User: What does the starting design look like, and how does it sit on its target?

Target, the putative bacterial lipoprotein LppC: MRITSSKFKNGEKIPKLYTCEGYDWNPPVEFHDVPKEAKSLVMIMEDPDVPESIRPDKLWVHWIVYEIPPDCQGIPEHSPPPGTHGRGTNMRTAYMGPCPPDKEHRYFFNLYALDIMPDWPKGMTKEEVEKAIDDHIIAKAQLMGTYELETKAG

Starting minibinder: QNPDYEEVELPYTIEEVKKNIIYKLGYSHTTKEGYYAMKDPKTGEVYLIIIYEEDGKEKYRAFRFLL

Here is the predicted structure of the unmutated complex.
């Protein structure tokens, strides 16, 4: 199983369009080689490089989608994802683009294939989703992009 | 309900809040909300600040981290 984007390669800079310095649009992501046994997908986008002075766990959760159909090929640019939307660190259920306050940060798009199709409430947090999926994960994949503010006085 | 935060009231004007912002954390074009970290000049405590516009005026909400 793999997750890719047509707009940046793994380890490349996320285009400004998908960030707080652009339109905050979700990037396009593609899902490949999903196990035939998969009954749903989960995707969690997160930044682990937040200053500890802002968050003790250094974590900002940018995007959570679960109950994705297992035959879903990806999420198009600037499009509501298929499935149920979770709540990020900004307390919203929509994609939040990169906006690293200090330096270049890493943004991880984590994809999970599950052996269940759950019926979970809208607006679950990362911690709630991770606890709920732990015993049901049959595959994992990751895409990483980077971003650093182009405007220093941001 | 986000378990990571508690909403709080601060004794500061929007101008005082903006003066004490230490980081910009994000912006939502959908909700037109800006997300900031503010350091309280009296206590040194760091708050999450959401700045938004209501009736042409800037306003804010403040949150304490509960981690």
């Amino acid at each position: 199983m793999r997750i890719t984007s047509s707009k940046f390669k793994n380890g490349e800079k996320i285009p400004k369009l998908y960030t707080c310095e652009g339109y905050d649009w979700n990037p396009p992501v593609e899902f490949h080689d999903v196990p035939k046994e998969a009954k749903s997908l989960v995707m969690i986008m997160e930044d682990p490089d937040v200053p500890e002075s802002i968050r003790p766990d250094k974590l900002w959760v940018h995007w959570i989608v679960y109950e994705i159909p297992p035959d879903c090929q990806g999420i198009p640019e600037h499009s509501p994802p298929p499935g149920t939307h979770g709540r990020g660190t900004n307390m919203r259920t929509a994609y939040m683009g990169p906006c690293p306050p200090d330096k270049e940060h890493r943004y991880f798009f984590n994809l999970y294939a599950l052996d269940i199709m759950p019926d979970w409430p809208k607006g679950m947090t990362k911690e709630e989703v991770e606890k709920a999926i732990d015993d049901h994960i049959i595959a994992k994949a990751q895409l990483m992009g980077t971003y650093e503010l182009e405007t220093k006085a941001g | 309900q986000n378990p990571d935060y508690e909403e709080v009231e601060l004794p500061y004007t929007i101008e005082e809040v903006k003066k004490n912002i230490i980081y910009k954390l994000g912006y939502s074009h959908t909700t037109k909300e800006g997300y900031y970290a503010m350091k309280d000049p009296k206590t040194g405590e760091v708050y999450l600040i959401i700045i938004y516009e209501e009736d042409g005026k800037e306003k804010y909400r403040a949150f304490r981290f509960l981690l």

Expert: All structures and binding outcomes here are computed rather than measured. The binder lays its strands across a surface made mostly of target loops. Binder Tyr23 and Leu25 rest against target Ile54 and Pro101, while binder Tyr5 and Phe63 meet target Met91. Binder Tyr5 also hydrogen-bonds to target Arg55, and binder Glu33 forms a salt bridge with target Arg92.

User: With that design as the reference, the first round puts glutamine in place of both Gly26 and Leu48. What happens?

Expert: Predicted affinity is lower. These strand residues only graze the target, Gly26 at Met96 and Cys99, and Leu48 at Trp60 and Met91. Polar glutamines may suit such nonpolar neighbors poorly, but the variant cannot be placed reliably.

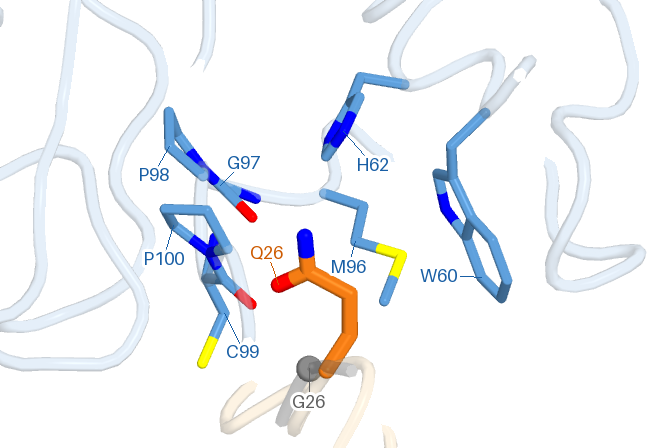
Glutamine in place of Gly26 near target Met96 and Cys99, with the old residue gray, the new one orange and target residues blue. These views use one predicted model apiece and draw its polar contacts as dashes; some don't hold up in repeat predictions, and the text doesn't count them.

User: What about aspartate in place of Asn2 and methionine in place of Leu67?

Expert: The modelled interaction gets weaker. Both are loop positions: Asn2 lies against target Met91, and Leu67 brushes target Arg55, Pro56 and Asp57. A charge beside methionine could be unwelcome, though the variant's pose is too uncertain to tell.

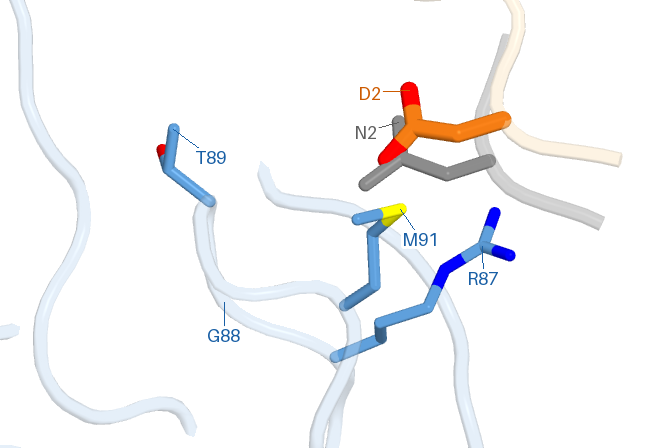
Aspartate in place of Asn2, with target Arg87, Thr89 and Met91.

User: And aspartate in place of Leu25, with tyrosine in place of Phe63?

Expert: Predicted binding is reduced, and no dependable pose emerges. Leu25, on the second strand, nestles among target Ile54, Trp60 and Pro101, where burying a charge would probably be costly. Tyrosine only adds a hydroxyl to the ring facing target Met91, so aspartate is the likelier cause.

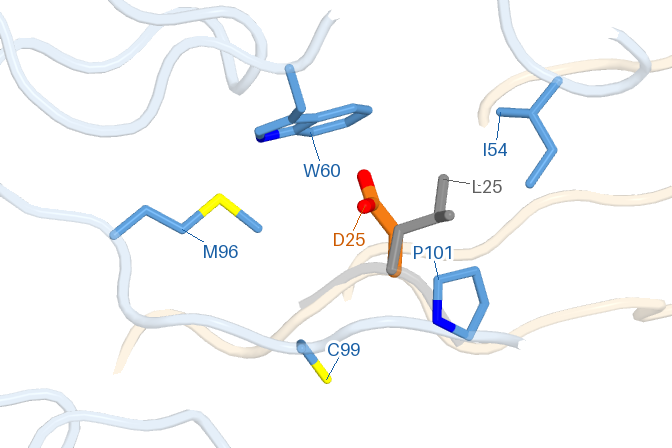
Aspartate in place of Leu25, overlaid on the reference pose, with target Ile54, Trp60 and Pro101.

User: How about glutamine in place of Asn2 and leucine in place of Ile50?

Expert: This pair lowers predicted affinity. Asn2 leans on target Met91, which Ile50 just reaches from the fourth strand. Both mutations are conservative, and without a trustworthy pose the contacts offer no explanation.

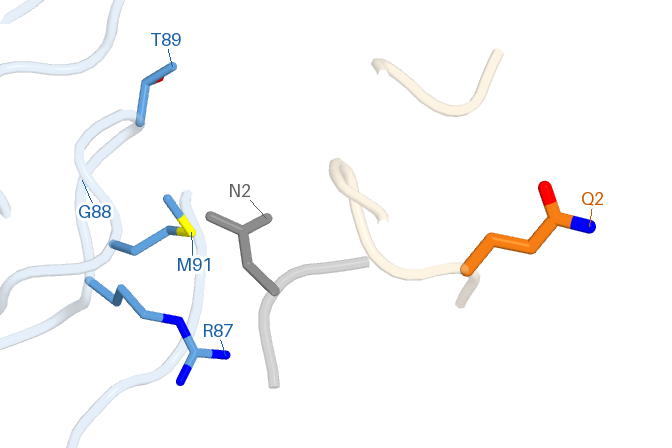
Glutamine in place of Asn2, overlaid on the reference pose, with target Thr89 and Met91.

User: What comes of threonine in place of Lys24 and isoleucine in place of Leu48?

Expert: A weaker modelled interaction. Lys24 lies against target Cys99, which a shorter threonine might not reach, while Leu48 skims target Trp60 and Met91. The variant's position is uncertain, so neither mutation can be singled out.

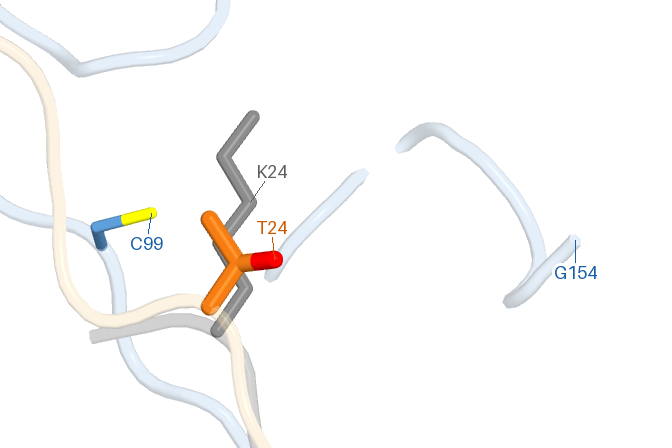
Threonine in place of Lys24, with target Cys99.

User: What does methionine in place of Ser28 do, alongside isoleucine in place of Val46?

Expert: Predicted binding is improved, and this becomes the reference. On the second strand, Ser28 only grazes target Asp24, whereas the longer, nonpolar Met28 settles against target Met96, as binder Tyr35 now does too. Ile46, like the valine, brushes target Ser53 and Ile54. The added packing plausibly explains the gain, although the mutations are not tested separately.

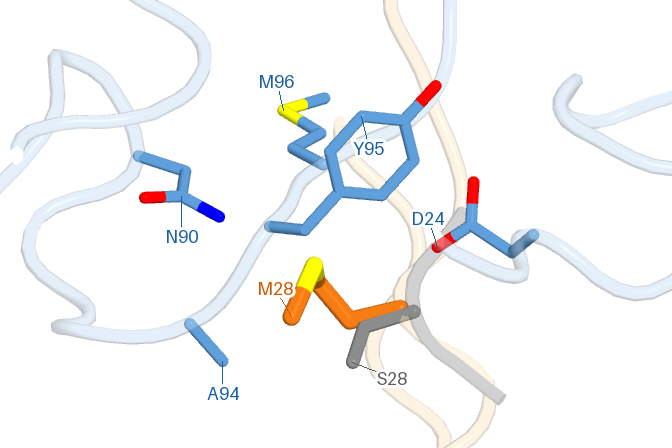
Methionine in place of Ser28, with target Asp24, Asn90 and Met96.

User: Next is glutamate in place of Thr30, with tyrosine in place of Phe63.

Expert: Predicted affinity is higher, so both mutations join the reference. Loop residue Thr30 has no lasting target contact, and Glu30 only just reaches target Ala94. Tyr63 covers target Met91 as phenylalanine does. These contacts hardly explain the gain, but tyrosine is evidently tolerated, which strengthens the suspicion against aspartate at binder position 25.

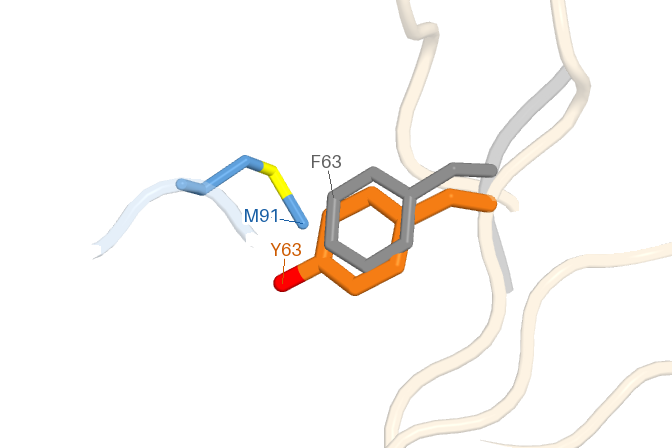
Tyrosine in place of Phe63, with target Met91.

User: And alanine in place of Gly26, with glutamine in place of Glu33?

Expert: The modelled interaction gets much weaker, with no reliable placement. Glutamine lacks the charge that Glu33, on the third strand, offers target Arg92. Gly26 sits near target Cys20, Met96 and Cys99, perhaps with little room for any side chain, which would also fit the earlier glutamine result there.

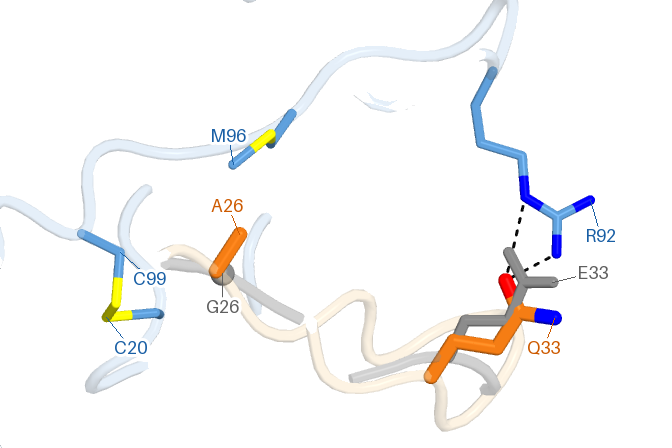
Alanine in place of Gly26 and glutamine in place of Glu33, with target Cys20, Arg92, Met96 and Cys99.

User: How do isoleucine in place of Tyr5 and threonine in place of Leu48 fare?

Expert: Predicted binding is sharply reduced. From the first strand, Tyr5 hydrogen-bonds to target Arg55 and the Thr89 backbone, and rests on target Thr89 and Met91. Isoleucine's side chain cannot make those bonds, and threonine brings less nonpolar surface toward target Trp60. Either could matter, since the variant's pose is unresolved.

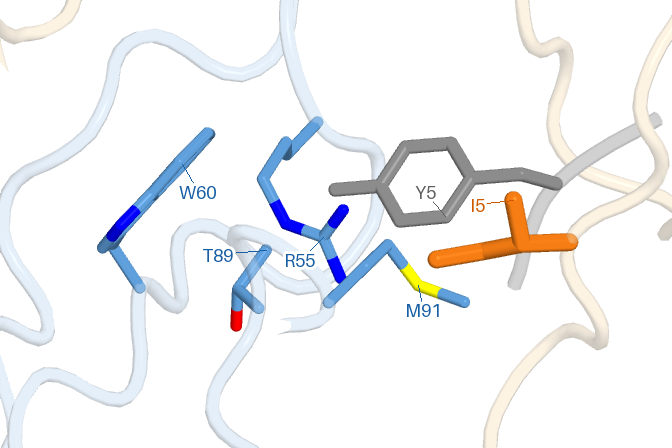
Isoleucine in place of Tyr5, with target Arg55, Thr89 and Met91.

User: What about glutamate in place of Asp4 and leucine in place of Phe65?

Expert: Predicted affinity is much higher, making this the new reference. In the loop, Glu4 keeps the salt bridge that Asp4 has by now formed with target Arg55, though it nears the like-charged target Asp57. On the fifth strand, Phe65 touches target Ile54 and Arg55, and Leu65 keeps only Arg55. Binder Tyr5 also stops packing against target Thr89. The smaller leucine might let the surfaces settle better, but the contacts do not account for so large a gain.

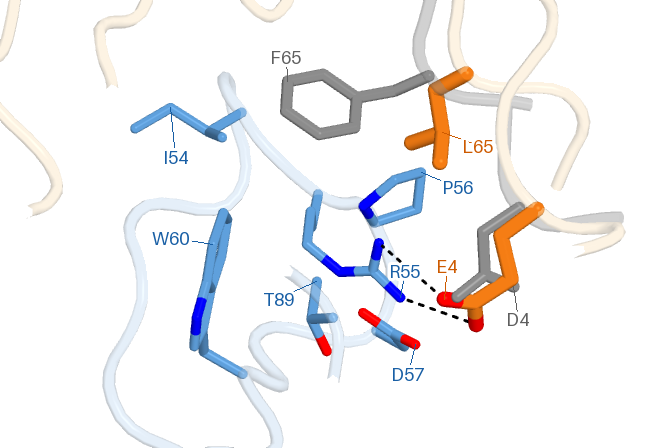
Leucine in place of Phe65 and glutamate in place of Asp4, with target Ile54, Arg55 and Asp57.

User: Then valine in place of Tyr35 and methionine in place of Leu67?

Expert: Predicted binding is essentially unchanged, and the reference stays. Tyr35, on the third strand, covers target Asn90 and Met96, while Val35 meets target Trp60 instead. Binder Met28 shifts from target Met96 to Asn90 and Arg92. Met67 presses on target Pro56 and Asp57, where leucine makes only glancing contact. Gains and losses may cancel.

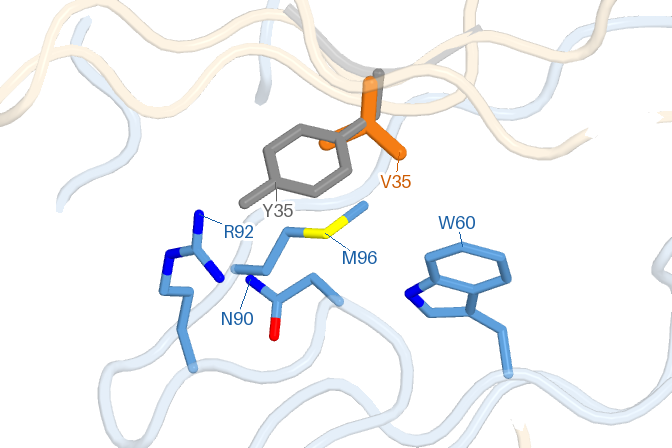
Valine in place of Tyr35, with target Trp60, Asn90 and Met96.

User: What follows from leucine in place of the binder's Tyr23 and methionine in place of Tyr63?

Expert: A far weaker modelled interaction. Leu23 retains target Ile54 and Pro101 but loses Pro51, and Met63 still meets target Met91. Binder Leu25 also loses target Pro101, and binder Leu65 loses target Arg55. Broad aromatic rings may support the packing around them, though the two losses cannot be separated.

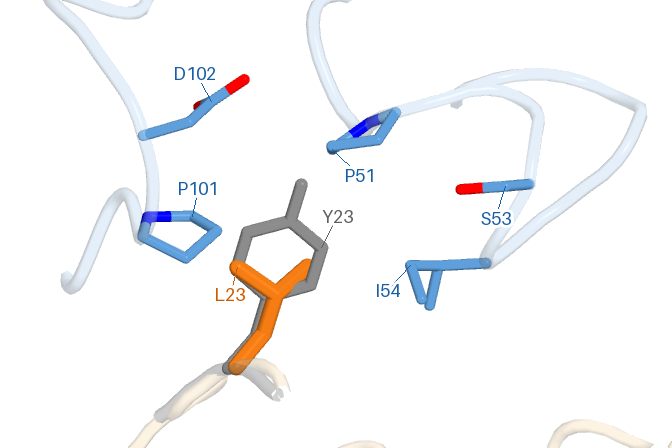
Leucine in place of binder Tyr23, with target Pro51, Ile54 and Pro101.

User: And glutamine in place of Lys24, with tyrosine in place of Leu48?

Expert: Predicted affinity is lower, despite several new contacts. Gln24 adds target Pro101 to Cys99, and Tyr48 hydrogen-bonds to the target's Ile54 backbone and lies against Arg55. Binder Tyr5 and Tyr23 gain hydrogen bonds too. However, binder Glu4 loses its salt bridge to target Arg55, and binder Leu25 loses target Ile54. The bulky tyrosine may displace more valuable interactions than it adds.

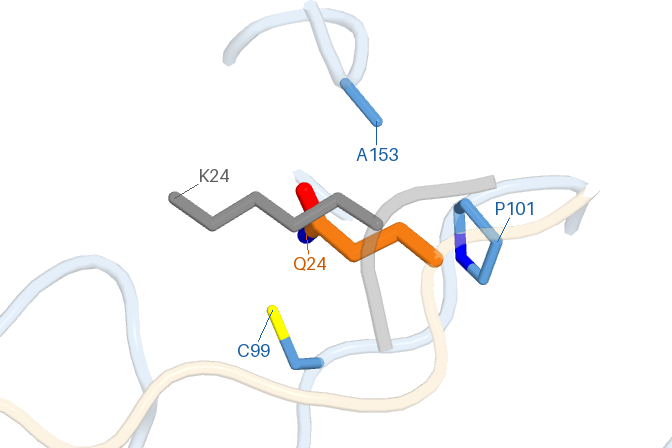
Glutamine in place of Lys24, with target Cys99 and Pro101.

User: How about leucine in place of Asn2 and arginine in place of Tyr27?

Expert: Predicted binding is greatly reduced. Both old residues now touch the target only lightly. Leu2 rests against target Arg87 and Met91, and Arg27 forms a salt bridge with target Asp24 and a hydrogen bond to the Gly22 backbone. Binder His29 loses its contact with target Asp24, but that alone hardly explains such a drop.

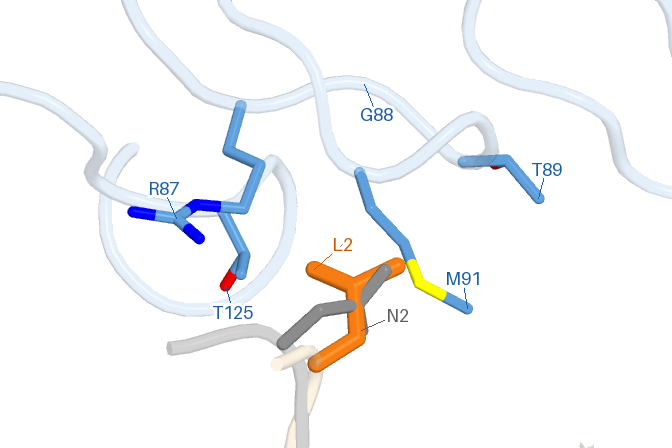
Leucine in place of Asn2, with target Arg87 and Met91.

User: What happens with glutamate in place of Gln1 and aspartate in place of Ile50?

Expert: Predicted affinity falls steeply, and the variant cannot be positioned with confidence. Gln1 grazes target Arg87, and Ile50 grazes target Met91 and Arg92. Acids might seem to suit those arginines, but aspartate is a poor strand former and could disturb the binder's sheet.

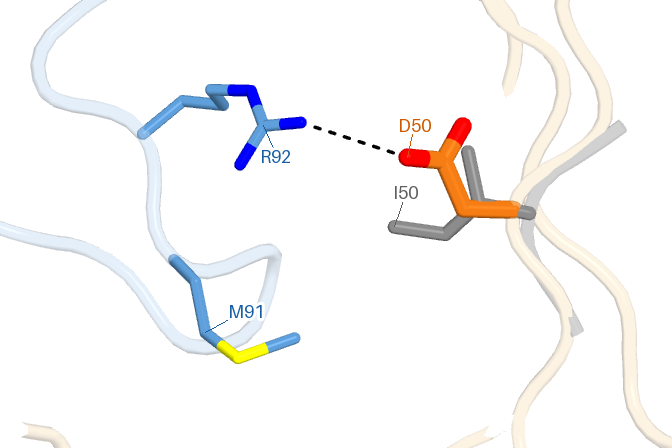
Aspartate in place of Ile50, with target Met91 and Arg92.

User: And phenylalanine in place of Tyr5, with aspartate in place of Glu33?

Expert: The modelled interaction gets much weaker. Phe5 lies against target Thr89 and Met91 but has no hydroxyl to bond with target Arg55. The shorter Asp33 keeps the salt bridge to target Arg92. That points toward the lost hydroxyl, consistent with the isoleucine result, although aspartate may contribute.

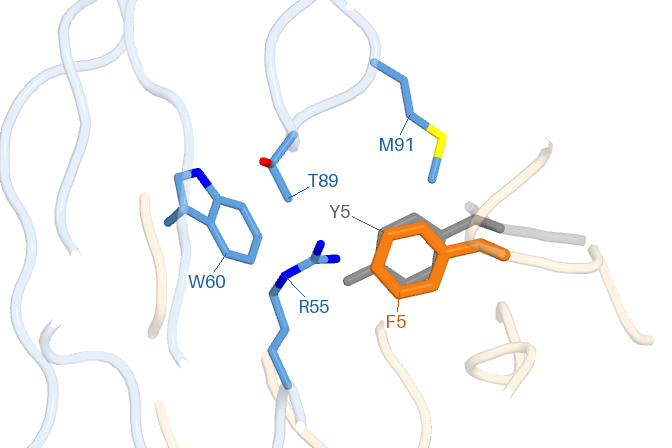
Phenylalanine in place of Tyr5, with target Arg55, Thr89 and Met91.

User: What about isoleucine in place of His29 and leucine in place of Tyr35?

Expert: Predicted binding is reduced. In the loop, Ile29 touches target Tyr23 and Asp24 just as histidine does. Leu35 keeps target Asn90 and Met96 and adds Trp60, while binder Met28 again moves off target Met96. That shift also appears with valine, without a net loss, so a nonpolar residue beside target Asp24 may be the problem.

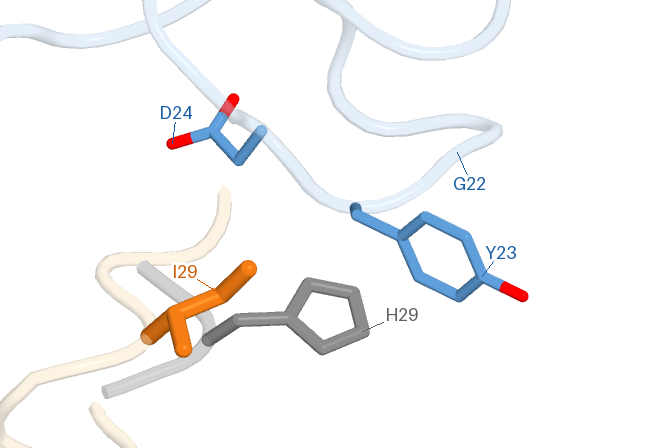
Isoleucine in place of His29, with target Tyr23 and Asp24.

User: Which design comes out best overall?

Expert: The one from round ten, with a confidently modelled interface and much higher predicted affinity than the start. It carries the mutations to Glu4, Met28, Glu30, Ile46, Tyr63 and Leu65.

Final sequence: QNPEYEEVELPYTIEEVKKNIIYKLGYMHETKEGYYAMKDPKTGEIYLIIIYEEDGKEKYRAYRLLL

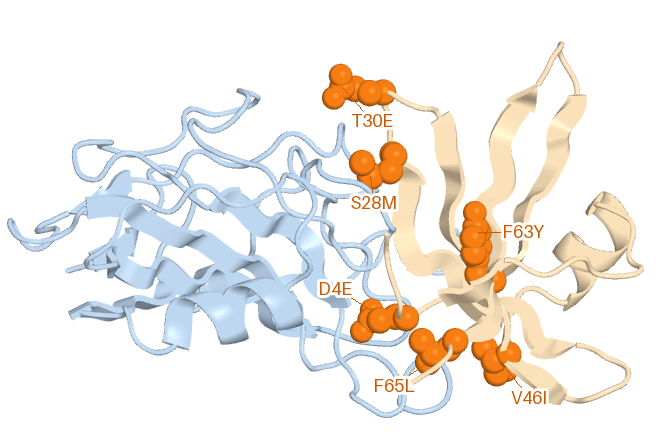
The final complex, with the target pale blue, the binder pale orange and side chains that differ from the start as orange spheres.

User: So what does this target want from a binder?

Expert: Mutations come in pairs, so each preference is an inference. The predictions favor a nonpolar center, with binder Tyr23 and Leu25 on the target patch around Ile54, Trp60 and Pro101. They also favor methionine at binder position 28 near target Met96, and an aromatic ring at binder position 63 on target Met91. Target Arg55 is best served by binder Tyr5's hydroxyl, Glu4's charge and Leu65's packing, and target Arg92 by binder Glu33.

On the binder, the predictions favor keeping Gly26, His29 and Leu48, while position 35 appears more flexible. They argue against aspartate at 25 or 50, against losing the rings at 23 and 63 together, and against adding contacts at the expense of those already holding target Arg55 and Ile54.